# Designing a minibinder for a DUF493 domain-containing protein

The target is a DUF493 domain-containing protein from Ignavibacteriota.

Target sequence: MIIGEGNKKPNIEYPCKWTFKVIGNDLEKMIAAMEEVSTGFDYEITSSNISKKGNYFSMNLIVLLNSDTERISIYNLLSERPCIKYIL

Starting binder: DEEDFLKQIDKFLHSKISVEYLVNQLAGNKFVKKYIEFLRRKYKSREEQRKAFSQVIYEILKTNYGMEDEVIELVLDVFDEVFDGLIDYYQ

This is the structural model for those sequences.
């Protein structure tokens, strides 16, 4: 396993508020997914943008995180939801 | 130059790191620095530099990730902030 060769690794200091910017095609289902994934966390959901044709939405899920384990867990759970197409 | 820069963008897009932290991740990267310096030499205005930056981002999202133009529209809004951060960092 090659670790850190030529790549800058993130140095995330916890606790921190982390923003997951999600893009998907169903606003109601996206909000429900973000709420379900964030159960038990201090979180906030804000809207961001709607595509010109109105078929895609971006939203921010802001979560107070205490560890990389929590961050990666939330990322993976979000990515499993069909309505969430991309996480930035 | 452009190819090396895009490799850095591609690595980031596979990293599970929020785009909010992208400038921090790319700051000090020699390939990113060279690309920003190239944009500044080739284009006189910040808006021309932004358009060139956005065009290369569009291309990688389209060709490598198969994103629809409607999705790319939303992603490019985020990369506008990345552009501003990188330009400010390397000024």
């Amino acid at each position: 396993m090659i670790i850190g060769e030529g790549n800058k690794k993130p140095n995330i200091e916890y606790p921190c508020k982390w923003t997951f910017k999600v893009i998907g095609n169903d606003l109601e289902k996206m909000i429900a997914a973000m709420e379900e994934v964030s159960t038990g966390f201090d979180y906030e959901i804000t809207s961001s943008n709607i595509s010109k044709k109105g078929n895609y939405f971006s939203m921010n899920l802001i979560v107070l995180l205490n560890s990389d384990t929590e961050r990666i867990s939330i990322y993976n759970l979000l990515s499993e939801r069909p309505c969430i197409k991309y996480i930035l | 130059d452009e190819e090396d820069f895009l490799k850095q963008i591609d690595k980031f897009l596979h990293s599970k790191i929020s785009v909010e932290y992208l400038v921090n991740q790319l700051a000090g990267n020699k390939f990113v620095k060279k690309y920003i310096e190239f944009l500044r030499r080739k284009y006189k205005s910040r808006e021309e530099q932004r358009k060139a930056f956005s065009q290369v981002i569009y291309e990688i999202l389209k060709t490598n990730y198969g994103m629809e133009d409607e999705v790319i529209e939303l992603v490019l809004d985020v990369f506008d902030e990345v552009f501003d951060g990188l330009i400010d960092y390397y000024q």

Every structure and every effect on binding described here is a computational prediction, not a measurement.

## S18Q

What happens when the binder's loop residue S18 becomes the longer glutamine?

The change is predicted to be strongly deleterious, so the starting design remains the current lead. S18 rests against target W18 and hydrogen bonds to the backbone of target T19, while Q18 keeps only the W18 contact. The binder shifts, and its K16 and E20 lose hydrogen bonds too. Glutamine is probably too long to bond to a backbone so close by.

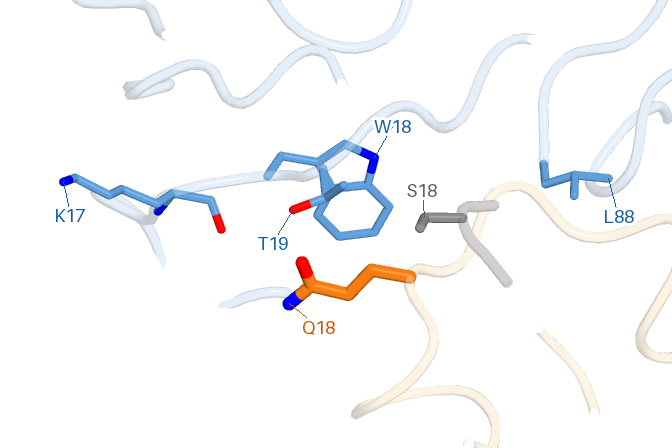
S18Q is shown with the old side chain in gray, the new one in orange, and target K17, W18, T19 and L88 in blue. Each close-up shows one of several predicted models, with close polar atoms joined by dashes; the text counts only contacts that most of the models share.

## V19L

How does leucine compare with V19 in the binder's helix 2?

It is computed to be unfavorable and is dropped. V19 packs against target L88, but L19 finds no lasting partner, and binder I17 loses target W18. Both side chains are hydrophobic, so the difference likely lies in valine's compact shape.

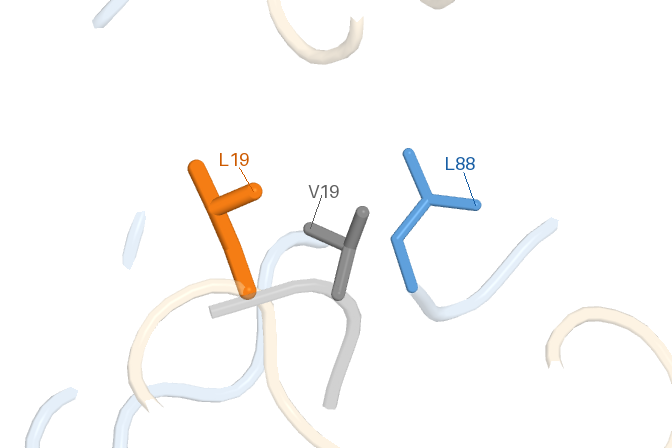
V19L is shown beside target L88.

## I17M and L74I

What follows from pairing I17M in the loop with L74I in helix 5?

The pair is predicted to be neutral and is not kept. Binder M17 stays on target W18 and trades target P10 for I12. Binder I74 retains target I23, S51 and Y56 but gives up N49 and F57. Either both changes are tolerated or their effects cancel.

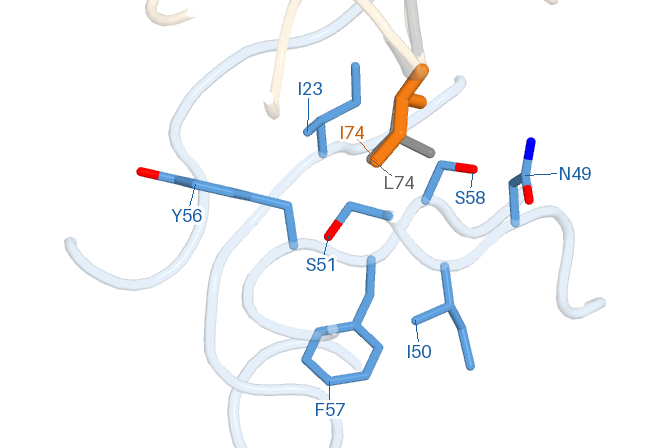
L74I is shown among target I23, N49, S51, Y56 and F57.

## L74F

What does an aromatic ring do at binder position 74?

L74F is computed to be highly unfavorable, and the current lead stands. Leucine nestles among target I23, N49, S51, Y56 and F57, whereas the mutant cannot be placed reliably on the target, so its contacts are unknown. Since isoleucine appears in a neutral mutant, a reasonable inference is that the site accepts a medium aliphatic side chain but lacks room for a ring.

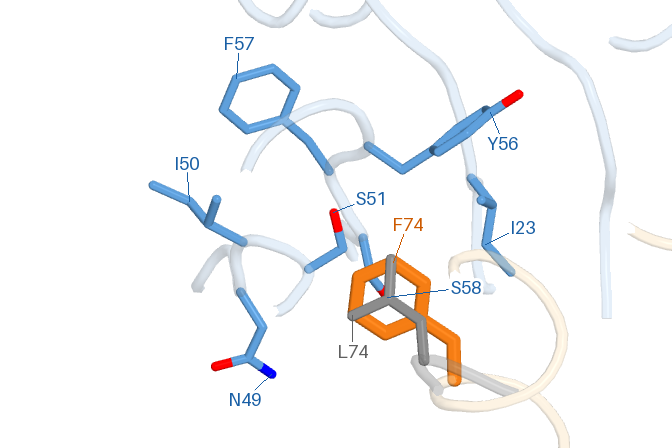
L74F is shown with target I23, N49, S51, Y56 and F57.

## E70Q

How does the binder fare when E70 in helix 5 becomes its uncharged counterpart?

The change is predicted to be deleterious, so glutamate stays. E70 hydrogen bonds to target S51 and N55 and to the backbone of G54 and N55. Q70 packs similarly but loses the bonds to G54 and the N55 side chain. A carboxylate, which accepts hydrogen bonds at both oxygens, seems better suited to this lysine-bearing target loop.

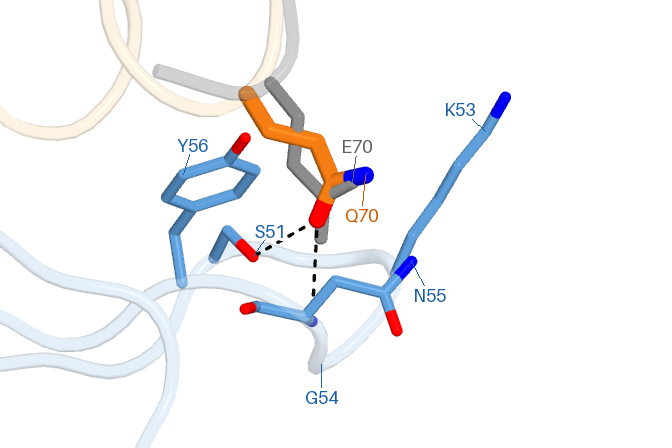
E70Q is shown against target S51, K53, G54, N55 and Y56.

## K16E

What comes of reversing the charge at binder loop position 16?

K16E is predicted to be beneficial, and this mutant becomes the current lead. K16 packs against target I72 and Y75, hydrogen bonds to N76, and bonds through its backbone to R71. E16 only grazes target P10, W18 and R71, but the binder settles differently. Its S15 takes over the contacts with target R71 and Y75, and its F12 reaches target L88, although some contacts with target W18 and T19 disappear. The gain may come from this repositioning, or from removing a positive charge near target R71.

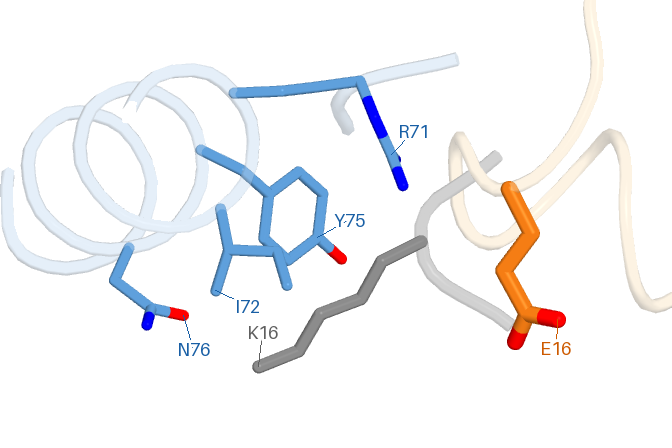
K16E is shown near target R71, I72, Y75 and N76.

## K7Y and Y21M

With E16 in place, what is the effect of K7Y in helix 1 together with Y21M in helix 2?

The combination is computed to be favorable, and both changes join the current lead. Binder Y21 touches only target P10 at this stage, while M21 packs against P10, I12 and W18. Flexible methionine plausibly fits this hydrophobic patch better than a rigid ring. Binder position 7 has no consistent contact before or after, but neither change is tested alone, so the credit cannot be assigned.

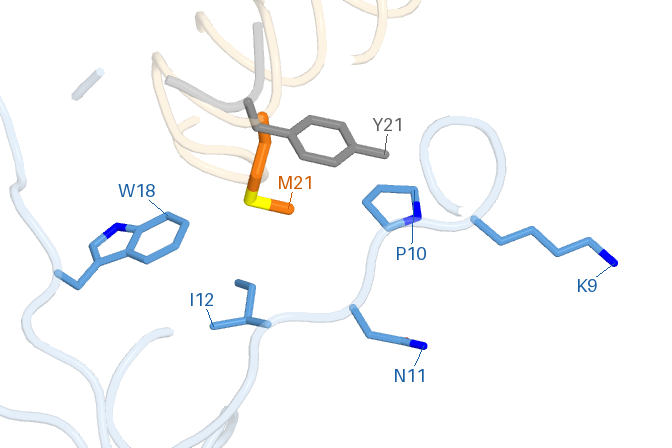
Y21M is shown with target P10, I12 and W18.

## S15W and E68W

What if two binder loop residues, S15 and E68, both become tryptophan?

This is predicted to be deleterious, and neither is kept. W15 holds on to target R71, Y75 and I87 and adds a hydrogen bond to the I87 backbone, but loses L88. W68 still leans on target Y56 without glutamate's hydrogen bond, and binder M21 parts from target W18. The added bulk, the missing bond or both could be responsible.

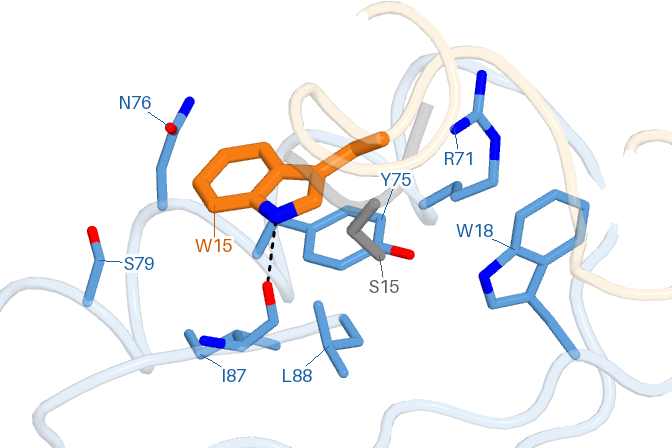
S15W is shown among target W18, R71, Y75, I87 and L88.

## M67L and D77E

How do two conservative changes, M67L in a loop and D77E in helix 5, turn out?

Together they are computed to be unfavorable, leaving the current lead in place. Binder L67 still packs against target Y86, and E77 still hydrogen bonds to target N49. Elsewhere some contacts form and others break, including that of binder V71 with target Y86. The contacts offer no clear explanation.

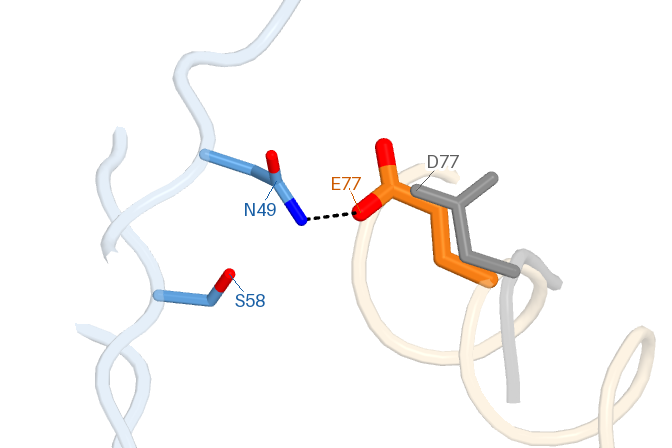
D77E is shown beside target N49 and S58.

## V78R and Y89W

What do V78R and Y89W do in the binder's helix 5?

They are predicted to be deleterious and are set aside. Like valine, R78 packs against target K21, while position 89 stays out of steady contact. Binder F12 and S15 both lose target L88. Repulsion between arginine and the target lysine is a plausible cause, though this mutant does not isolate it.

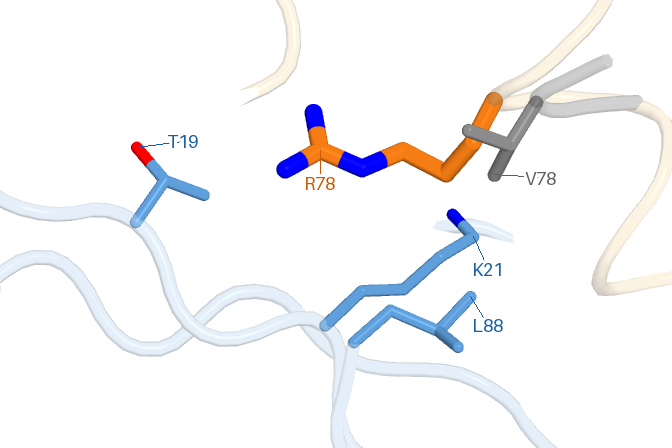
V78R is shown with target T19, K21 and L88.

## E16L and Q25W

What happens when the binder's polar E16 and Q25 give way to leucine and tryptophan?

The result is computed to be unfavorable, so both polar residues remain. W25 in helix 2 packs against target I3 and P10, where glutamine only brushes P10. L16, like E16, has just glancing contact with target I12, W18 and R71. The added packing brings no net gain, perhaps because a negative charge near target R71 is lost.

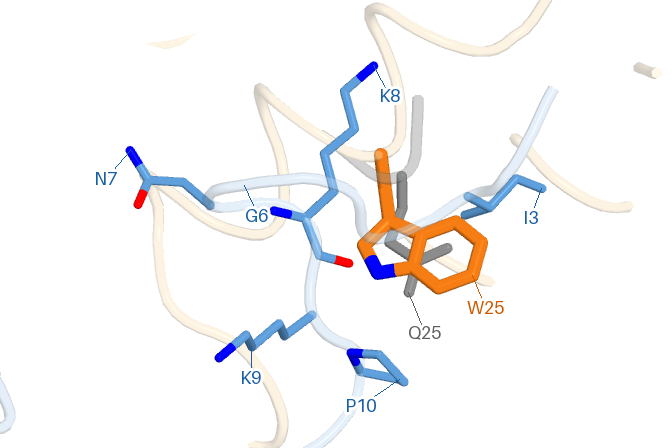
Q25W is shown near target I3, K9 and P10.

## G28W

How does the binder respond when G28 in helix 2 takes the largest side chain?

G28W is predicted to be neutral and is not carried forward. Neither residue engages the target steadily, which suggests the ring has room but nothing to hold. Binder L74 loses target I50 and S58 with no evident cost.

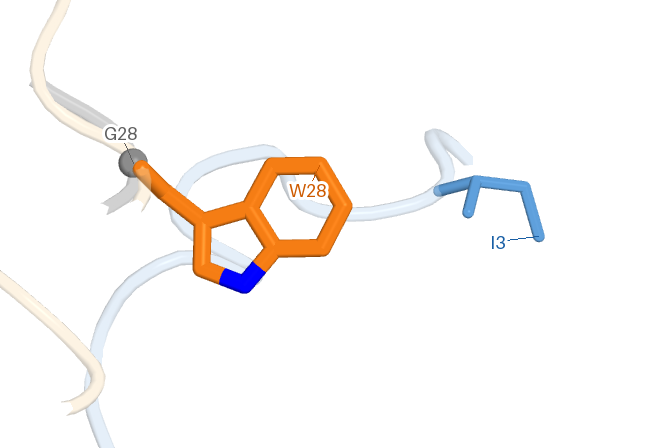
G28W is shown with target I3.

## E73I

What is the effect of a hydrophobic residue in place of E73 in helix 5?

E73I is computed to be unfavorable, and the current lead is unchanged. Binder E73 lies against target K52 and hydrogen bonds to its backbone, while I73 makes no lasting contact. Binder E70 gains bonds to the same target loop, but these apparently cannot replace an acidic hydrogen bond acceptor beside K52.

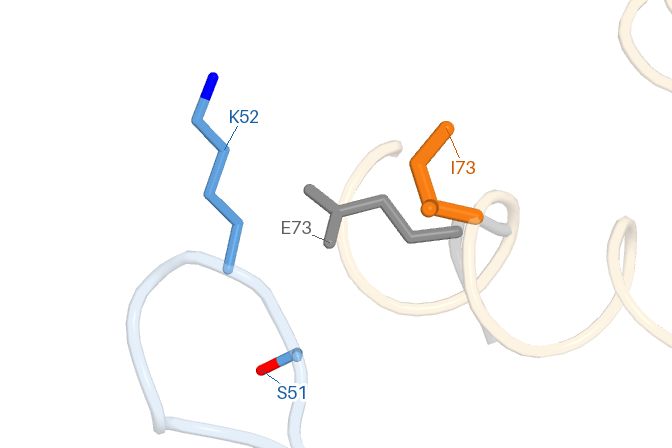
E73I is shown beside target S51 and K52.

## N24T and E70K

Where does N24T in helix 2 lead when combined with a charge reversal at position 70?

The pair is predicted to be strongly deleterious and is discarded. Binder position 24 has no steady contact in either form. K70 still touches target K53, N55 and Y56 but loses all of glutamate's hydrogen bonds and brings a positive charge beside K53. Given the milder setback with E70Q, position 70 is the likelier cause, although N24T may contribute.

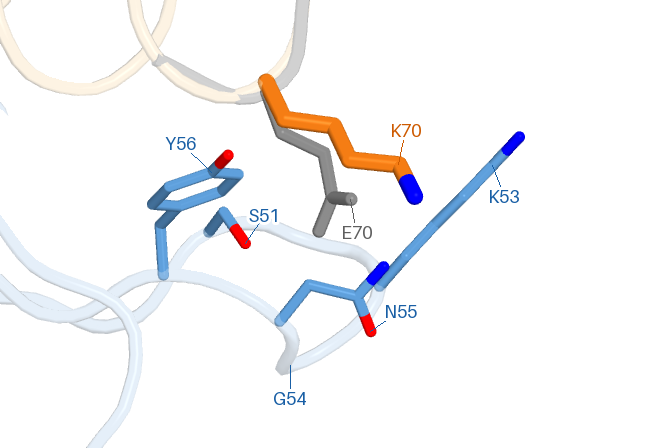
E70K is shown against target S51, K53, G54, N55 and Y56.

## K11L and H14K

What results from K11L and H14K in the binder's helix 1?

The two are predicted to be beneficial and enter the current lead. Where K11 only skims target P10, L11 packs against target K9. K14, like histidine, stays at the fringe of target Y75 and I87. Binder Y7 now meets target N7, binder Q8 hydrogen bonds to the backbone of target K8, and binder E16 reaches target K9. Removing the charge at position 11 may let this basic stretch of the target approach, but the two changes are only seen together.

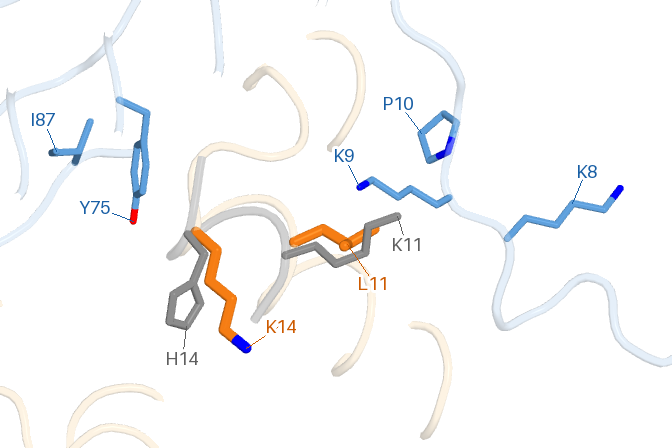
K11L and H14K are shown with target K8, K9, P10, Y75 and I87.

## D4A and K30S

What if D4 in helix 1 and K30 in helix 3 shrink to alanine and serine?

The effect is computed to be neutral, and the mutant is not adopted. Binder D4 touches target G6, and A4 adds E5 and N7. Binder S30 hydrogen bonds to target E5, whereas K30 has no regular partner. These contacts near the target's N terminus may add little because that segment is likely flexible.

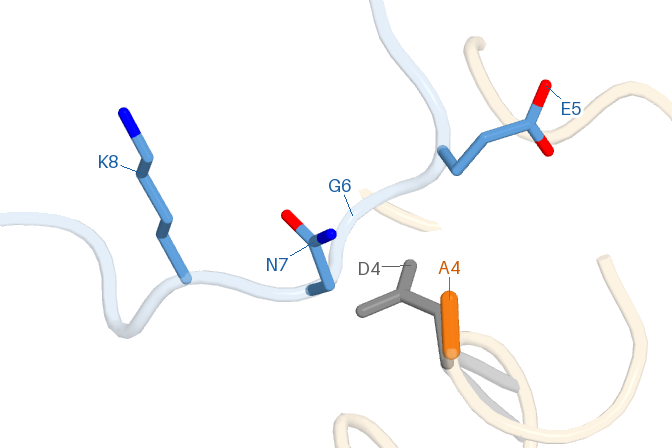
D4A is shown near target E5, G6, N7 and K8.

## E3A and L13M

How do E3A and L13M, both in helix 1, affect the binder?

They are predicted to be neutral, so the current lead stays. Binder position 3 only grazes target N7 either way. M13 packs against target L88, where leucine lightly touches I87 and L88. The extra contact may be redundant, since binder F12, S15 and V75 already cover L88.

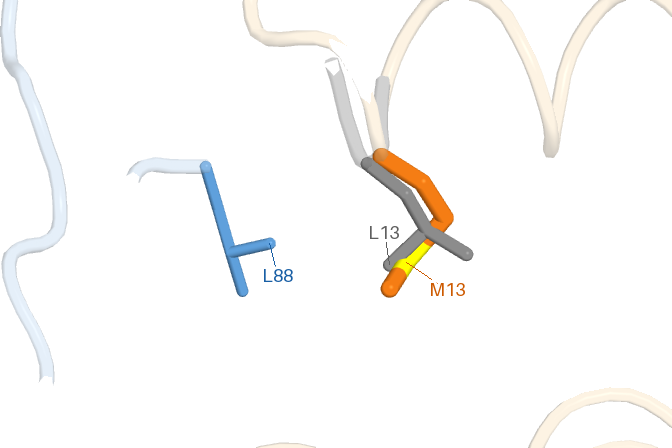
L13M is shown beside target L88.

## The final design and what the target wants

The best design carries K7Y, K11L, H14K, K16E and Y21M. It is computed to be far more favorable than the start, and its interface is predicted with confidence.

Final binder: DEEDFLYQIDLFLKSEISVEMLVNQLAGNKFVKKYIEFLRRKYKSREEQRKAFSQVIYEILKTNYGMEDEVIELVLDVFDEVFDGLIDYYQ

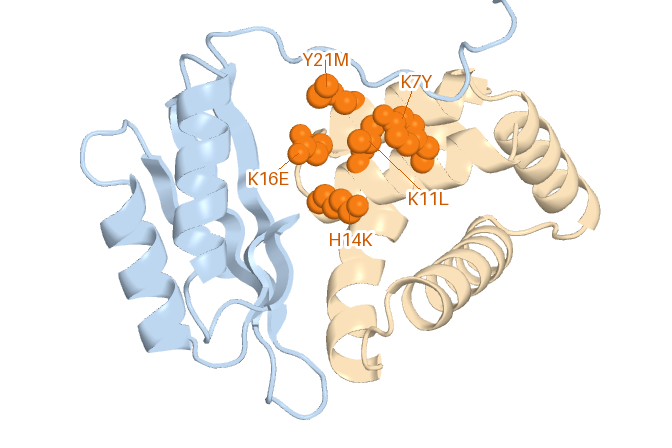
The final complex is shown with the target in pale blue, the binder in pale orange, and side chains that differ from the start as orange spheres.

The predictions favor acidic side chains facing the target's basic regions. Binder E70 and E73 hydrogen bond to the target loop running from S51 to N55, flanked by binder E68 on target Y56 and binder D77 on target N49. In the final design, binder E16 also forms salt bridges with target K9 and R71.

For packing, they mostly favor hydrophobic side chains of moderate size. Binder L74 sits against target I23, Y56 and F57, with M67 and V71 on target Y86, and F12 and V75 on target L88. Binder M21 on target P10, I12 and W18, and binder L11 on target K9, each belong to a favorable pair of changes. Compact S18 and V19 are preferred to the larger residues tried.

The predictions argue against a ring at binder position 74, glutamine at 18, and loss of the acid at 70 or 73. Paired changes suggest, less firmly, avoiding tryptophan at 15 or 68, leucine at 16, and a positive charge beside target K21. Extra contacts at the edge of the interface do not by themselves improve predicted binding.